The target is bacterial uL22, a protein of the large ribosomal subunit. The binding site joins a helical surface to an acidic loop, and the binder is an antibody Fv made of VH and VL chains.

Target sequence: MEPTIKYEAKAVQRYLRRAPRKLRLVADLVRGMNVETAINKLKHLNKAGAIEVSKVIRSASANLQDRFEDEVIEMSDLRIKTIMVDEGPTLKRIQPAPQGRAHPIRKRMSHITVIVEKKDESETTEE

Starting design: VH: QVQLVQSGAEVKKPGASVKVSCKASGYNFTWNIIHWVRQAPGQGLEWMGRIQVFAGKTKYAPRLQDRVTMTRDTSTSTVYMELSSLRSEDTAVYYCARGVNDGSGYWGQGTTVTVSS VL: DVVMTQSPLSLPVTLGQPASISCKSSQSLVRDDGRNALNWFQQRPGQSPRRLIYEASNRASGVPDRFSGSGSGTDFTLKISRVEAEDVGVYYCMQTLEHPYTFGQGTRLEIK

Co-folded model of the target and the binder:
């Protein structure tokens, strides 16, 4: 009997108060990576959005574990299949400026989607 | 190698609480789901619940959910199961287990809890 | 709750002879992906349970090949092709389809 469901899970974080362009730079650094490697890289990355991306990767990984909780699935077997950053709504705010003049500013929001998957062991035949 | 080492035997009076520890050694503790199963003397096995260590998420058997609490301490690689309002029928050996139904799962050695007046 | 029923509850066996234990569930254990959420455990006297079979038919690591599991849906069987002295103990089936996970009553295997 062949399974029709893949070992994968998704997490979505919506309405992050971070610009999509900045988050996409972080997402690009980890796309396709092993989850454990990506989380370690993001832990030491000194870029805006690294913590937020790491949290979504962790959430997707936890969702995979919950879906298959009666199995032992090692984090070392997981990779980031998909990571996307979409533009969310823009918040308009007024920032005080020196000498009584207010300046409008735009605060962009983002949505992060991560799908993680268990790598097929037959495709990673090593040593 | 993963090893699960549990705390020692306990004797309690009815109405008290017991907190059993399960210390993991070896591979990545934070990427585990730890189940708790108990066995009354001469009886079969009863699943009590589990904790997903990574996220701290718990699920409990409905029969026990108002008396059982599972927690973890990632700094000491330890999970805990606390059972409150103890009754004589809670006398059992309590096991922690990793991956209770997989090809690589491990069980702790068991902790005997005796509830008597 | 899913009810798991084992038979027999006591199984005296002559060394070297086969043994067979039945486990029936009150509902199908087939997951959406077609796998059966059924496990077999062995508990030797004075020891923690040890897994033997997962997903109805897969032997766990380190389990001798004289142990085999079969069945699907609601009816499952654990077989020992040639019973050895070390096989004495209680055998449990367990479903992991839905919470609460539940066990059969156990089958005590003894050498007669």
């Amino acid at each position: 009997m062949e399974p029709t469901i893949k070992y994968e899970a998704k997490a979505v974080q919506r309405y992050l108060r971070r610009a999509p362009r900045k988050l996409r730079l972080v997402a690009d650094l980890v796309r396709g990576m092993n989850v454990e490697t990506a989380i370690n890289k993001l832990k030491h990355l000194n870029k805006a959005g690294a913590i937020e991306v790491s949290k979504v990767i962790r959430s997707a990984s936890a969702n995979l574990q919950d879906r298959f909780e009666d199995e032992v699935i090692e984090m070392s077997d997981l990779r980031i299949k998909t990571i996307m950053v979409d533009e969310g709504p823009t918040l308009k705010r007024i920032q005080p400026a020196p000498q009584g003049r207010a300046h409008p500013i735009r605060k962009r929001m983002s949505h992060i989607t991560v799908i993680v998957e268990k790598k097929d062991e037959s495709e990673t035949t090593e040593e | 190698q993963v090893q699960l080492v549990q705390s020692g035997a306990e004797v309690k009076k009815p109405g008290a609480s017991v907190k059993v520890s399960c210390k993991a050694s070896g591979y990545n503790f934070t990427w585990n789901i730890i189940h708790w199963v108990r066995q009354a003397p001469g009886q079969g096995l009863e699943w009590m619940g589990r904790i997903q260590v990574f996220a701290g998420k718990t699920k409990y058997a409905p029969r026990l959910q108002d008396r059982v609490t599972m927690t973890r301490d990632t700094s000491t690689s330890t999970v805990y199961m606390e059972l409150s309002s103890l009754r004589s029928e809670d006398t059992a050996v309590y096991y922690c287990a990793r991956g209770v139904n997989d090809g690589s799962g491990y069980w702790g050695q068991g902790t005997t809890v005796t509830v008597s007046s | 709750d899913v009810v798991m029923t084992q038979s027999p509850l006591s199984l005296p066996v002559t060394l070297g002879q086969p043994a067979s234990i039945s486990c029936k569930s009150s509902q199908s254990l087939v997951r959406d992906d077609g796998r059966n959420a059924l496990n077999w455990f062995q508990q030797r006297p004075g020891q923690s349970p040890r897994r033997l079979i997962y997903e109805a038919s897969n032997r766990a690591s380190g389990v001798p090949d004289r142990f085999s599991g079969s069945g699907s849906g609601t009816d499952f069987t654990l077989k020992i092709s040639r019973v050895e002295a070390e096989d004495v103990g209680v055998y449990y089936c367990m479903q992991t389809l839905e919470h609460p996970y539940t066990f059969g009553q156990g089958t005590r295997l003894e050498i007669k």

Numbering is sequential along each chain. Binder residues carry a VH or VL label, and unlabelled residues belong to the target. Each candidate is compared with the parent, the best design up to that point. All structures and outcomes come from computation, not experiment.

## Candidate 1

The mutation is W to L at VH position 31, in CDR-H1. The tryptophan rests against S61, Q65, E74, M75 and L78 and hydrogen-bonds to the I73 backbone. Basically, the mutation pushes predicted binding downward, and the parent stays. Leucine keeps only the M75 packing, while its backbone bonds to Q65. It probably covers too little of the surface that the ring spans.

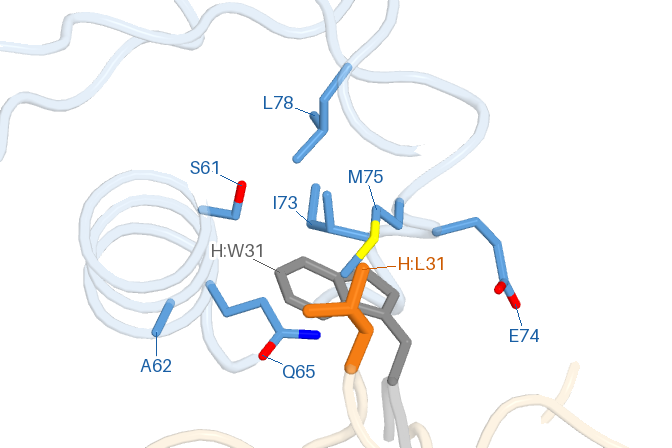
W to L at VH position 31 near Q65, I73 and M75, with the old side chain gray, the new one orange and target residues blue. Here and below, any dashes link polar atoms that lie close in one sampled model; the discussion ignores those that don't recur across predictions.

## Candidate 2

Q to R at VH position 52 accompanies R to W at VH position 98. The glutamine hydrogen-bonds to Q65, D66 and the A62 backbone, and the original arginine forms a salt bridge with E74. Owing to these mutations, the modelled complex weakens greatly, and both are dropped. No reliable binding arrangement emerges, so contacts cannot show which is responsible.

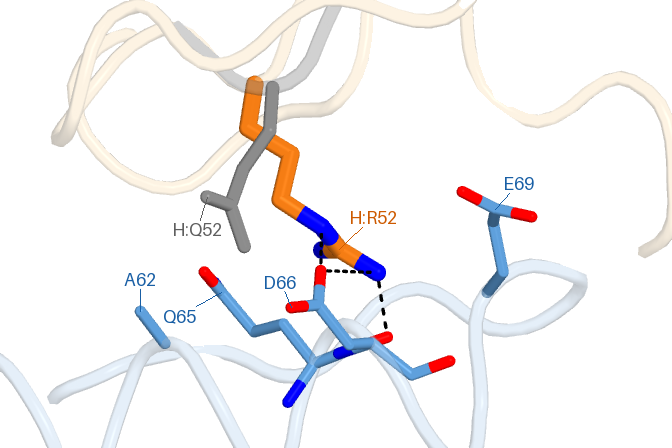
Q to R at VH position 52, near A62, Q65 and D66.

## Candidate 3

I to F at VH position 33 joins E to K at VL position 55. The isoleucine lies against Q65 and E69, and the glutamate sits near the similarly charged E71. For this variant, predicted affinity rises, and it becomes the parent. Phenylalanine keeps the same partners, lysine grazes D70, and VL T96 loses its hold on D70. Fuller packing or relief of repulsion could explain the gain.

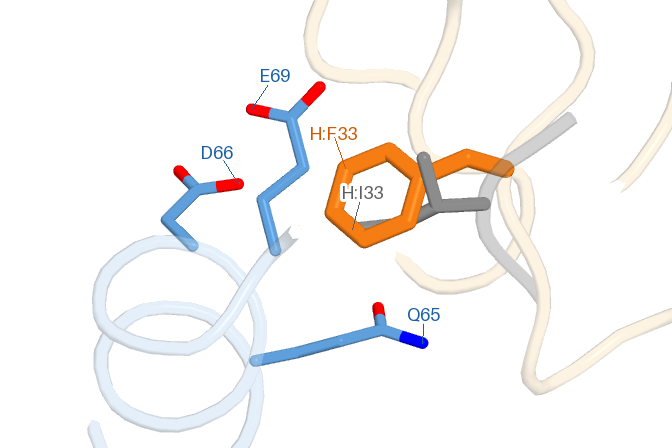
I to F at VH position 33, near Q65, D66 and E69.

## Candidate 4

The mutations are W to N at VH position 31 and Q to W at VH position 52. The old residues cover the M75 patch and bond to the helix, respectively. Basically, the pair pushes computed binding downward and is discarded. The binder shifts, with asparagine skimming the patch and the new tryptophan leaning on A62 and D66. That packing apparently cannot replace the lost surface and hydrogen bonds.

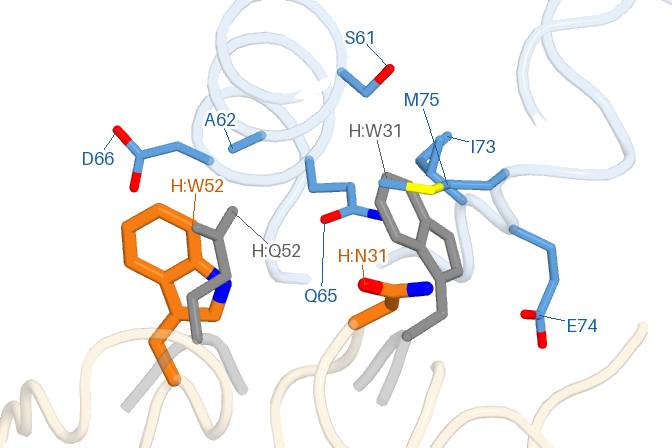
W to N at VH position 31 and Q to W at VH position 52, near A62, D66 and M75.

## Candidate 5

W to I at VH position 31 comes with F to K at VH position 33, replacing the rings over M75 and against Q65 and E69. Owing to the pair, the complex is predicted to weaken sharply, and the parent stays. The binder cannot be placed with confidence, so the loss of aromatic packing is only a plausible cause.

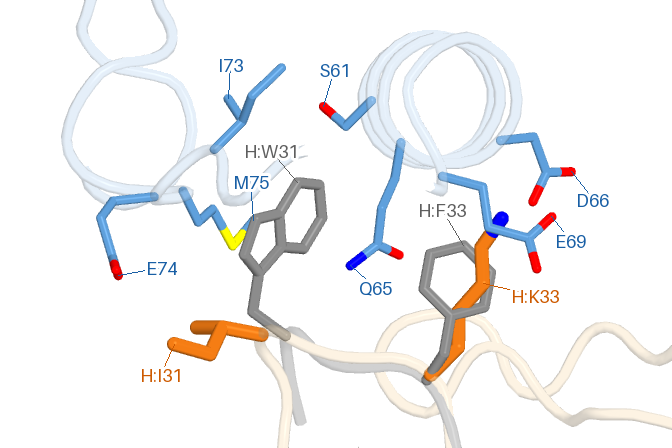
W to I at VH position 31 and F to K at VH position 33, laid onto the parent's pose near Q65, E69 and M75.

## Candidate 6

W to E at VH position 31 is paired with Q to R at VH position 52. Again, the old residues contact the M75 patch and the helix at A62, Q65 and D66. For this variant, expected affinity stays about level, and the parent is retained.

In a shifted pose, glutamate lies against E74 and M75, despite sharing the charge of E74, and hydrogen-bonds to the M75 backbone. Arginine keeps the bonds to A62 and Q65 and makes a salt bridge with D66. These contacts may offset the missing ring. Arginine can therefore fit here, which casts suspicion on the VH position 98 mutation in candidate 2, although the backgrounds differ.

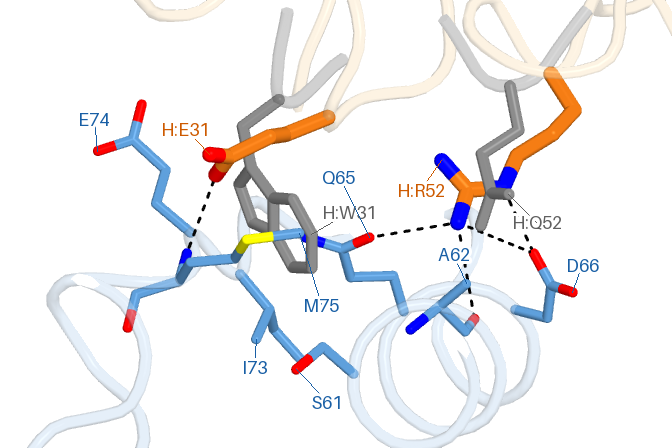
W to E at VH position 31 and Q to R at VH position 52, near D66, E74 and M75.

## Candidate 7

The mutation is H to D at VL position 99, in CDR-L3, where histidine hydrogen-bonds to E69. Basically, it drives predicted binding down and is not kept. Aspartate finds no lasting partner, and the salt bridge from VH R50 to D66 also disappears. A carboxylate cannot donate the lost hydrogen bond and is probably repelled by the acidic loop.

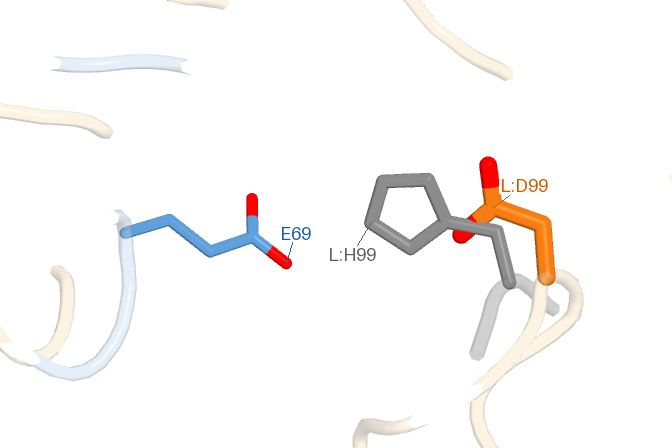
H to D at VL position 99, near E69.

## Candidate 8

CDR-H3 receives G to L at VH position 99 and D to F at VH position 102. The glycine makes no stable target contact, and the aspartate only brushes D70 and V72. Owing to these mutations, the modelled complex strengthens, and both pass into the parent. Phenylalanine settles against V72, plausibly trading an unwelcome negative charge for hydrophobic contact. Leucine does not engage the target, but it may contribute by shaping its loop.

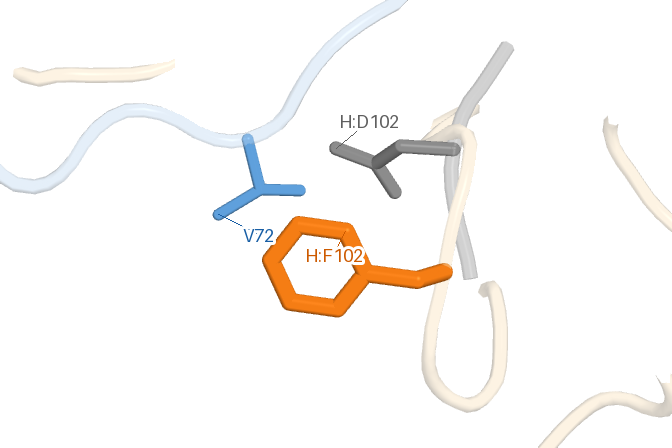
D to F at VH position 102 near V72, with the old binder laid onto the new pose.

## Candidate 9

K to E at VL position 55 restores the starting residue. In the current parent, the lysine forms a salt bridge with E71. For the glutamate variant, predicted affinity stays roughly level, so lysine remains. Glutamate has no persistent target contact, while VH Q52 regains packing against Q65. The bridge seems dispensable, which suggests that VH F33 supplies most of the gain in candidate 3.

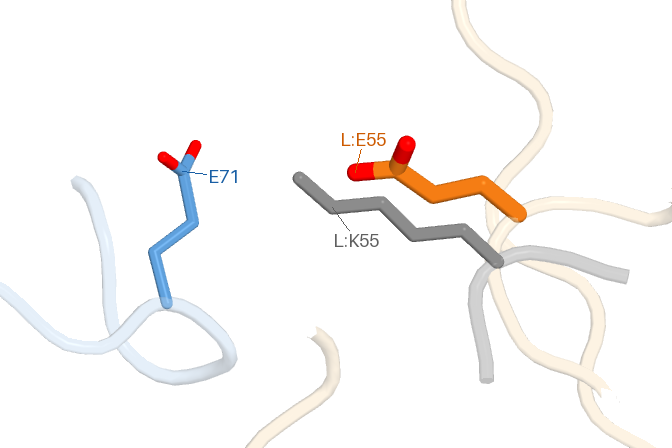
K to E at VL position 55, near E71.

## Candidate 10

W to Y at VH position 31 accompanies Y to H at VL position 101. The tryptophan spans the M75 patch, and the original tyrosine hydrogen-bonds to E69. Basically, the pair pushes expected binding downward and is set aside. The new tyrosine reaches only E74 and M75, and histidine scarcely meets E69. Either loss could matter, since each smaller ring appears to lack the reach of its predecessor.

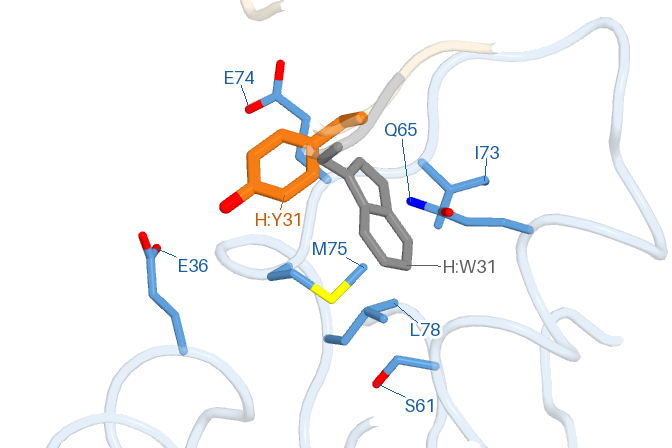
W to Y at VH position 31, near Q65, E74 and M75.

## Candidate 11

The mutations are F to P at VH position 102 and R to K at VL position 35. The phenylalanine rests on V72, and the arginine lightly contacts Y7 and E71. With both mutations, the modelled complex holds about as before, and the parent stays. Proline merely grazes V72 and lysine disengages, but VL R31 gains a salt bridge with E71. That bridge may compensate, or removing aspartate from VH position 102 may matter more than adding a ring.

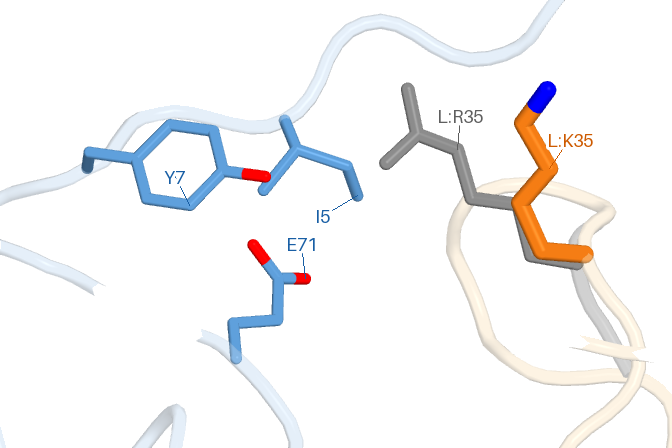
R to K at VL position 35, near I5, Y7 and E71.

## Candidate 12

Q to N at VH position 52 joins D to G at VL position 33. The glutamine engages A62, Q65 and D66, while the aspartate lies against I5, close to the negative E71. For this variant, computed affinity falls, and neither mutation is kept. Asparagine still bonds to Q65 and D66 but misses A62, and glycine only skims P3 and I5. Shortening the side chains probably costs more than any relief of repulsion returns.

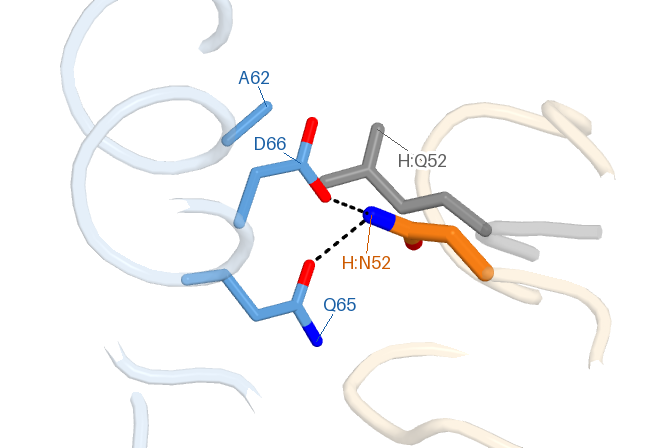
Q to N at VH position 52, near A62, Q65 and D66.

## Candidate 13

W to M at VH position 31 comes with F to M at VH position 54. Both rings contact M75, and the phenylalanine also meets R58 and A62. Owing to the pair, the predicted complex weakens greatly, leaving the parent in place. VH M31 only brushes Q65, whereas VH M54 fits against S61, A62 and M75. Flexible chains seem poor substitutes for these broad rings, though the two effects cannot be separated.

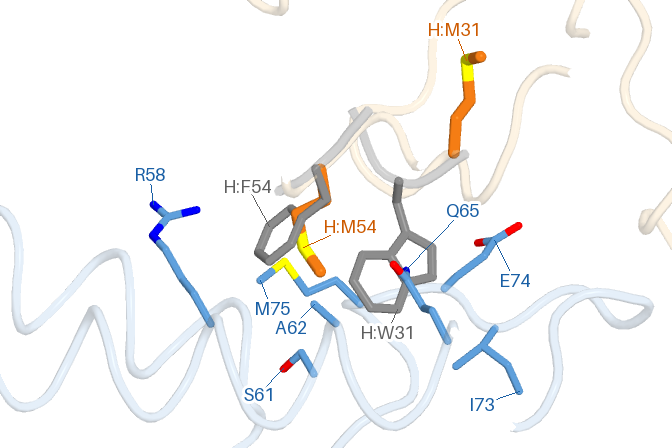
W to M at VH position 31 and F to M at VH position 54, near R58, A62 and M75.

## Candidate 14

The mutation is F to M at VH position 33, in CDR-H1, where the ring lies against Q65 and E69. Basically, it moves predicted binding downward, so phenylalanine stays. Methionine touches the same residues, but the binder shifts and VH F102 leaves V72. A rigid ring may seat the binder better than an aliphatic chain does, which also fits the replacement of isoleucine in candidate 3.

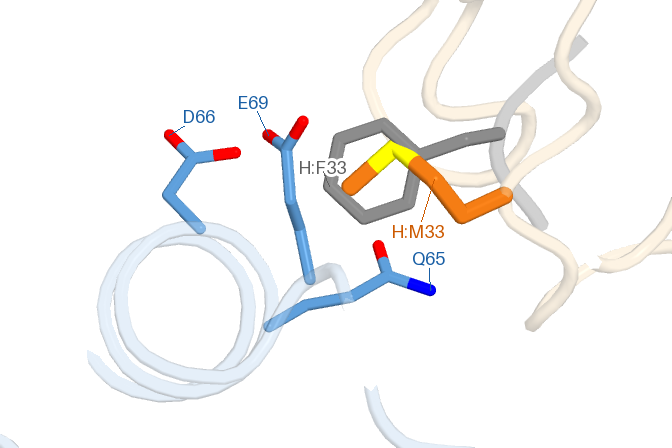
F to M at VH position 33, near Q65, D66 and E69.

## Candidate 15

The mutation is K to R at VH position 57, in CDR-H2. The lysine hydrogen-bonds to N63 and forms a salt bridge with D66. Owing to this mutation, the modelled complex strengthens, and arginine is carried forward. It preserves both interactions and adds packing against A62, probably because its flat guanidinium group offers more surface with the same charge.

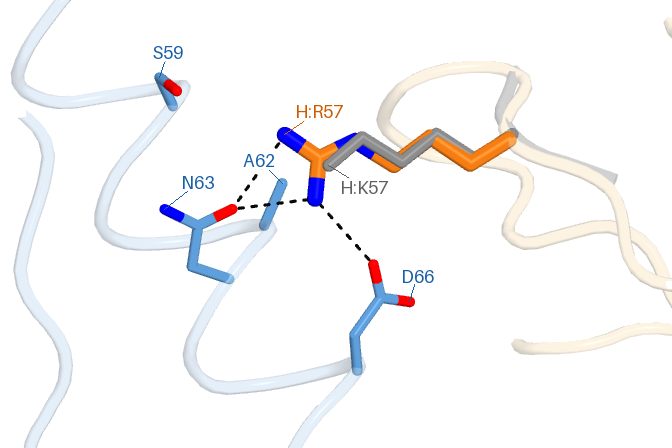
K to R at VH position 57, near A62, N63 and D66.

## The design and its site

Candidate 15 is the best overall, with a confidently modelled interface and far better predicted binding than the start. Its new residues are VH F33, VH R57, VH L99, VH F102 and VL K55.

Final design: VH: QVQLVQSGAEVKKPGASVKVSCKASGYNFTWNFIHWVRQAPGQGLEWMGRIQVFAGRTKYAPRLQDRVTMTRDTSTSTVYMELSSLRSEDTAVYYCARLVNFGSGYWGQGTTVTVSS VL: DVVMTQSPLSLPVTLGQPASISCKSSQSLVRDDGRNALNWFQQRPGQSPRRLIYKASNRASGVPDRFSGSGSGTDFTLKISRVEAEDVGVYYCMQTLEHPYTFGQGTRLEIK

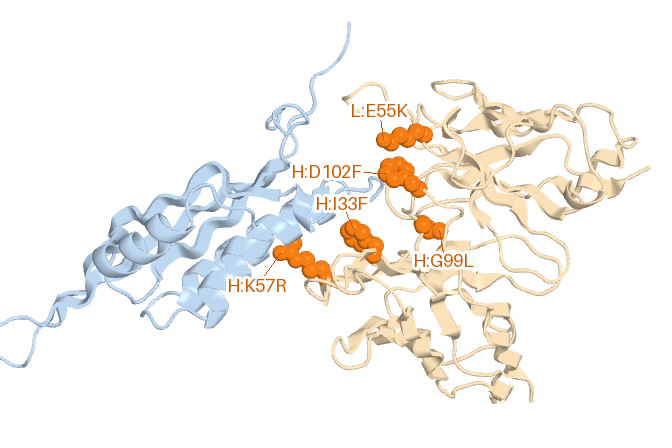
The whole final complex, with the target pale blue, the binder pale orange and side chains that differ from the start as orange spheres.

Along the helical surface, the predictions favor broad aromatic side chains: tryptophan at VH position 31, phenylalanine at VH position 33 and, less certainly, phenylalanine at VH position 54. Beside them, they favor long polar side chains that reach A62 and D66, namely glutamine at VH position 52 and arginine at VH position 57. The only replacement of VH W31 that holds level is glutamate, accompanied by arginine at VH position 52.

At the acidic loop, the favored design presents hydrogen-bond donors and positive charges. VH R50, VL H99 and VL Y101 surround E69, VL R31 pairs with D70, and a nonpolar residue at VH position 102 faces V72. VL positions 35 and 55 appear more tolerant. The predictions argue against an acid at VL position 99, against shortening side chains that reach the helix, and against exchanging the CDR-H1 rings for aliphatic chains.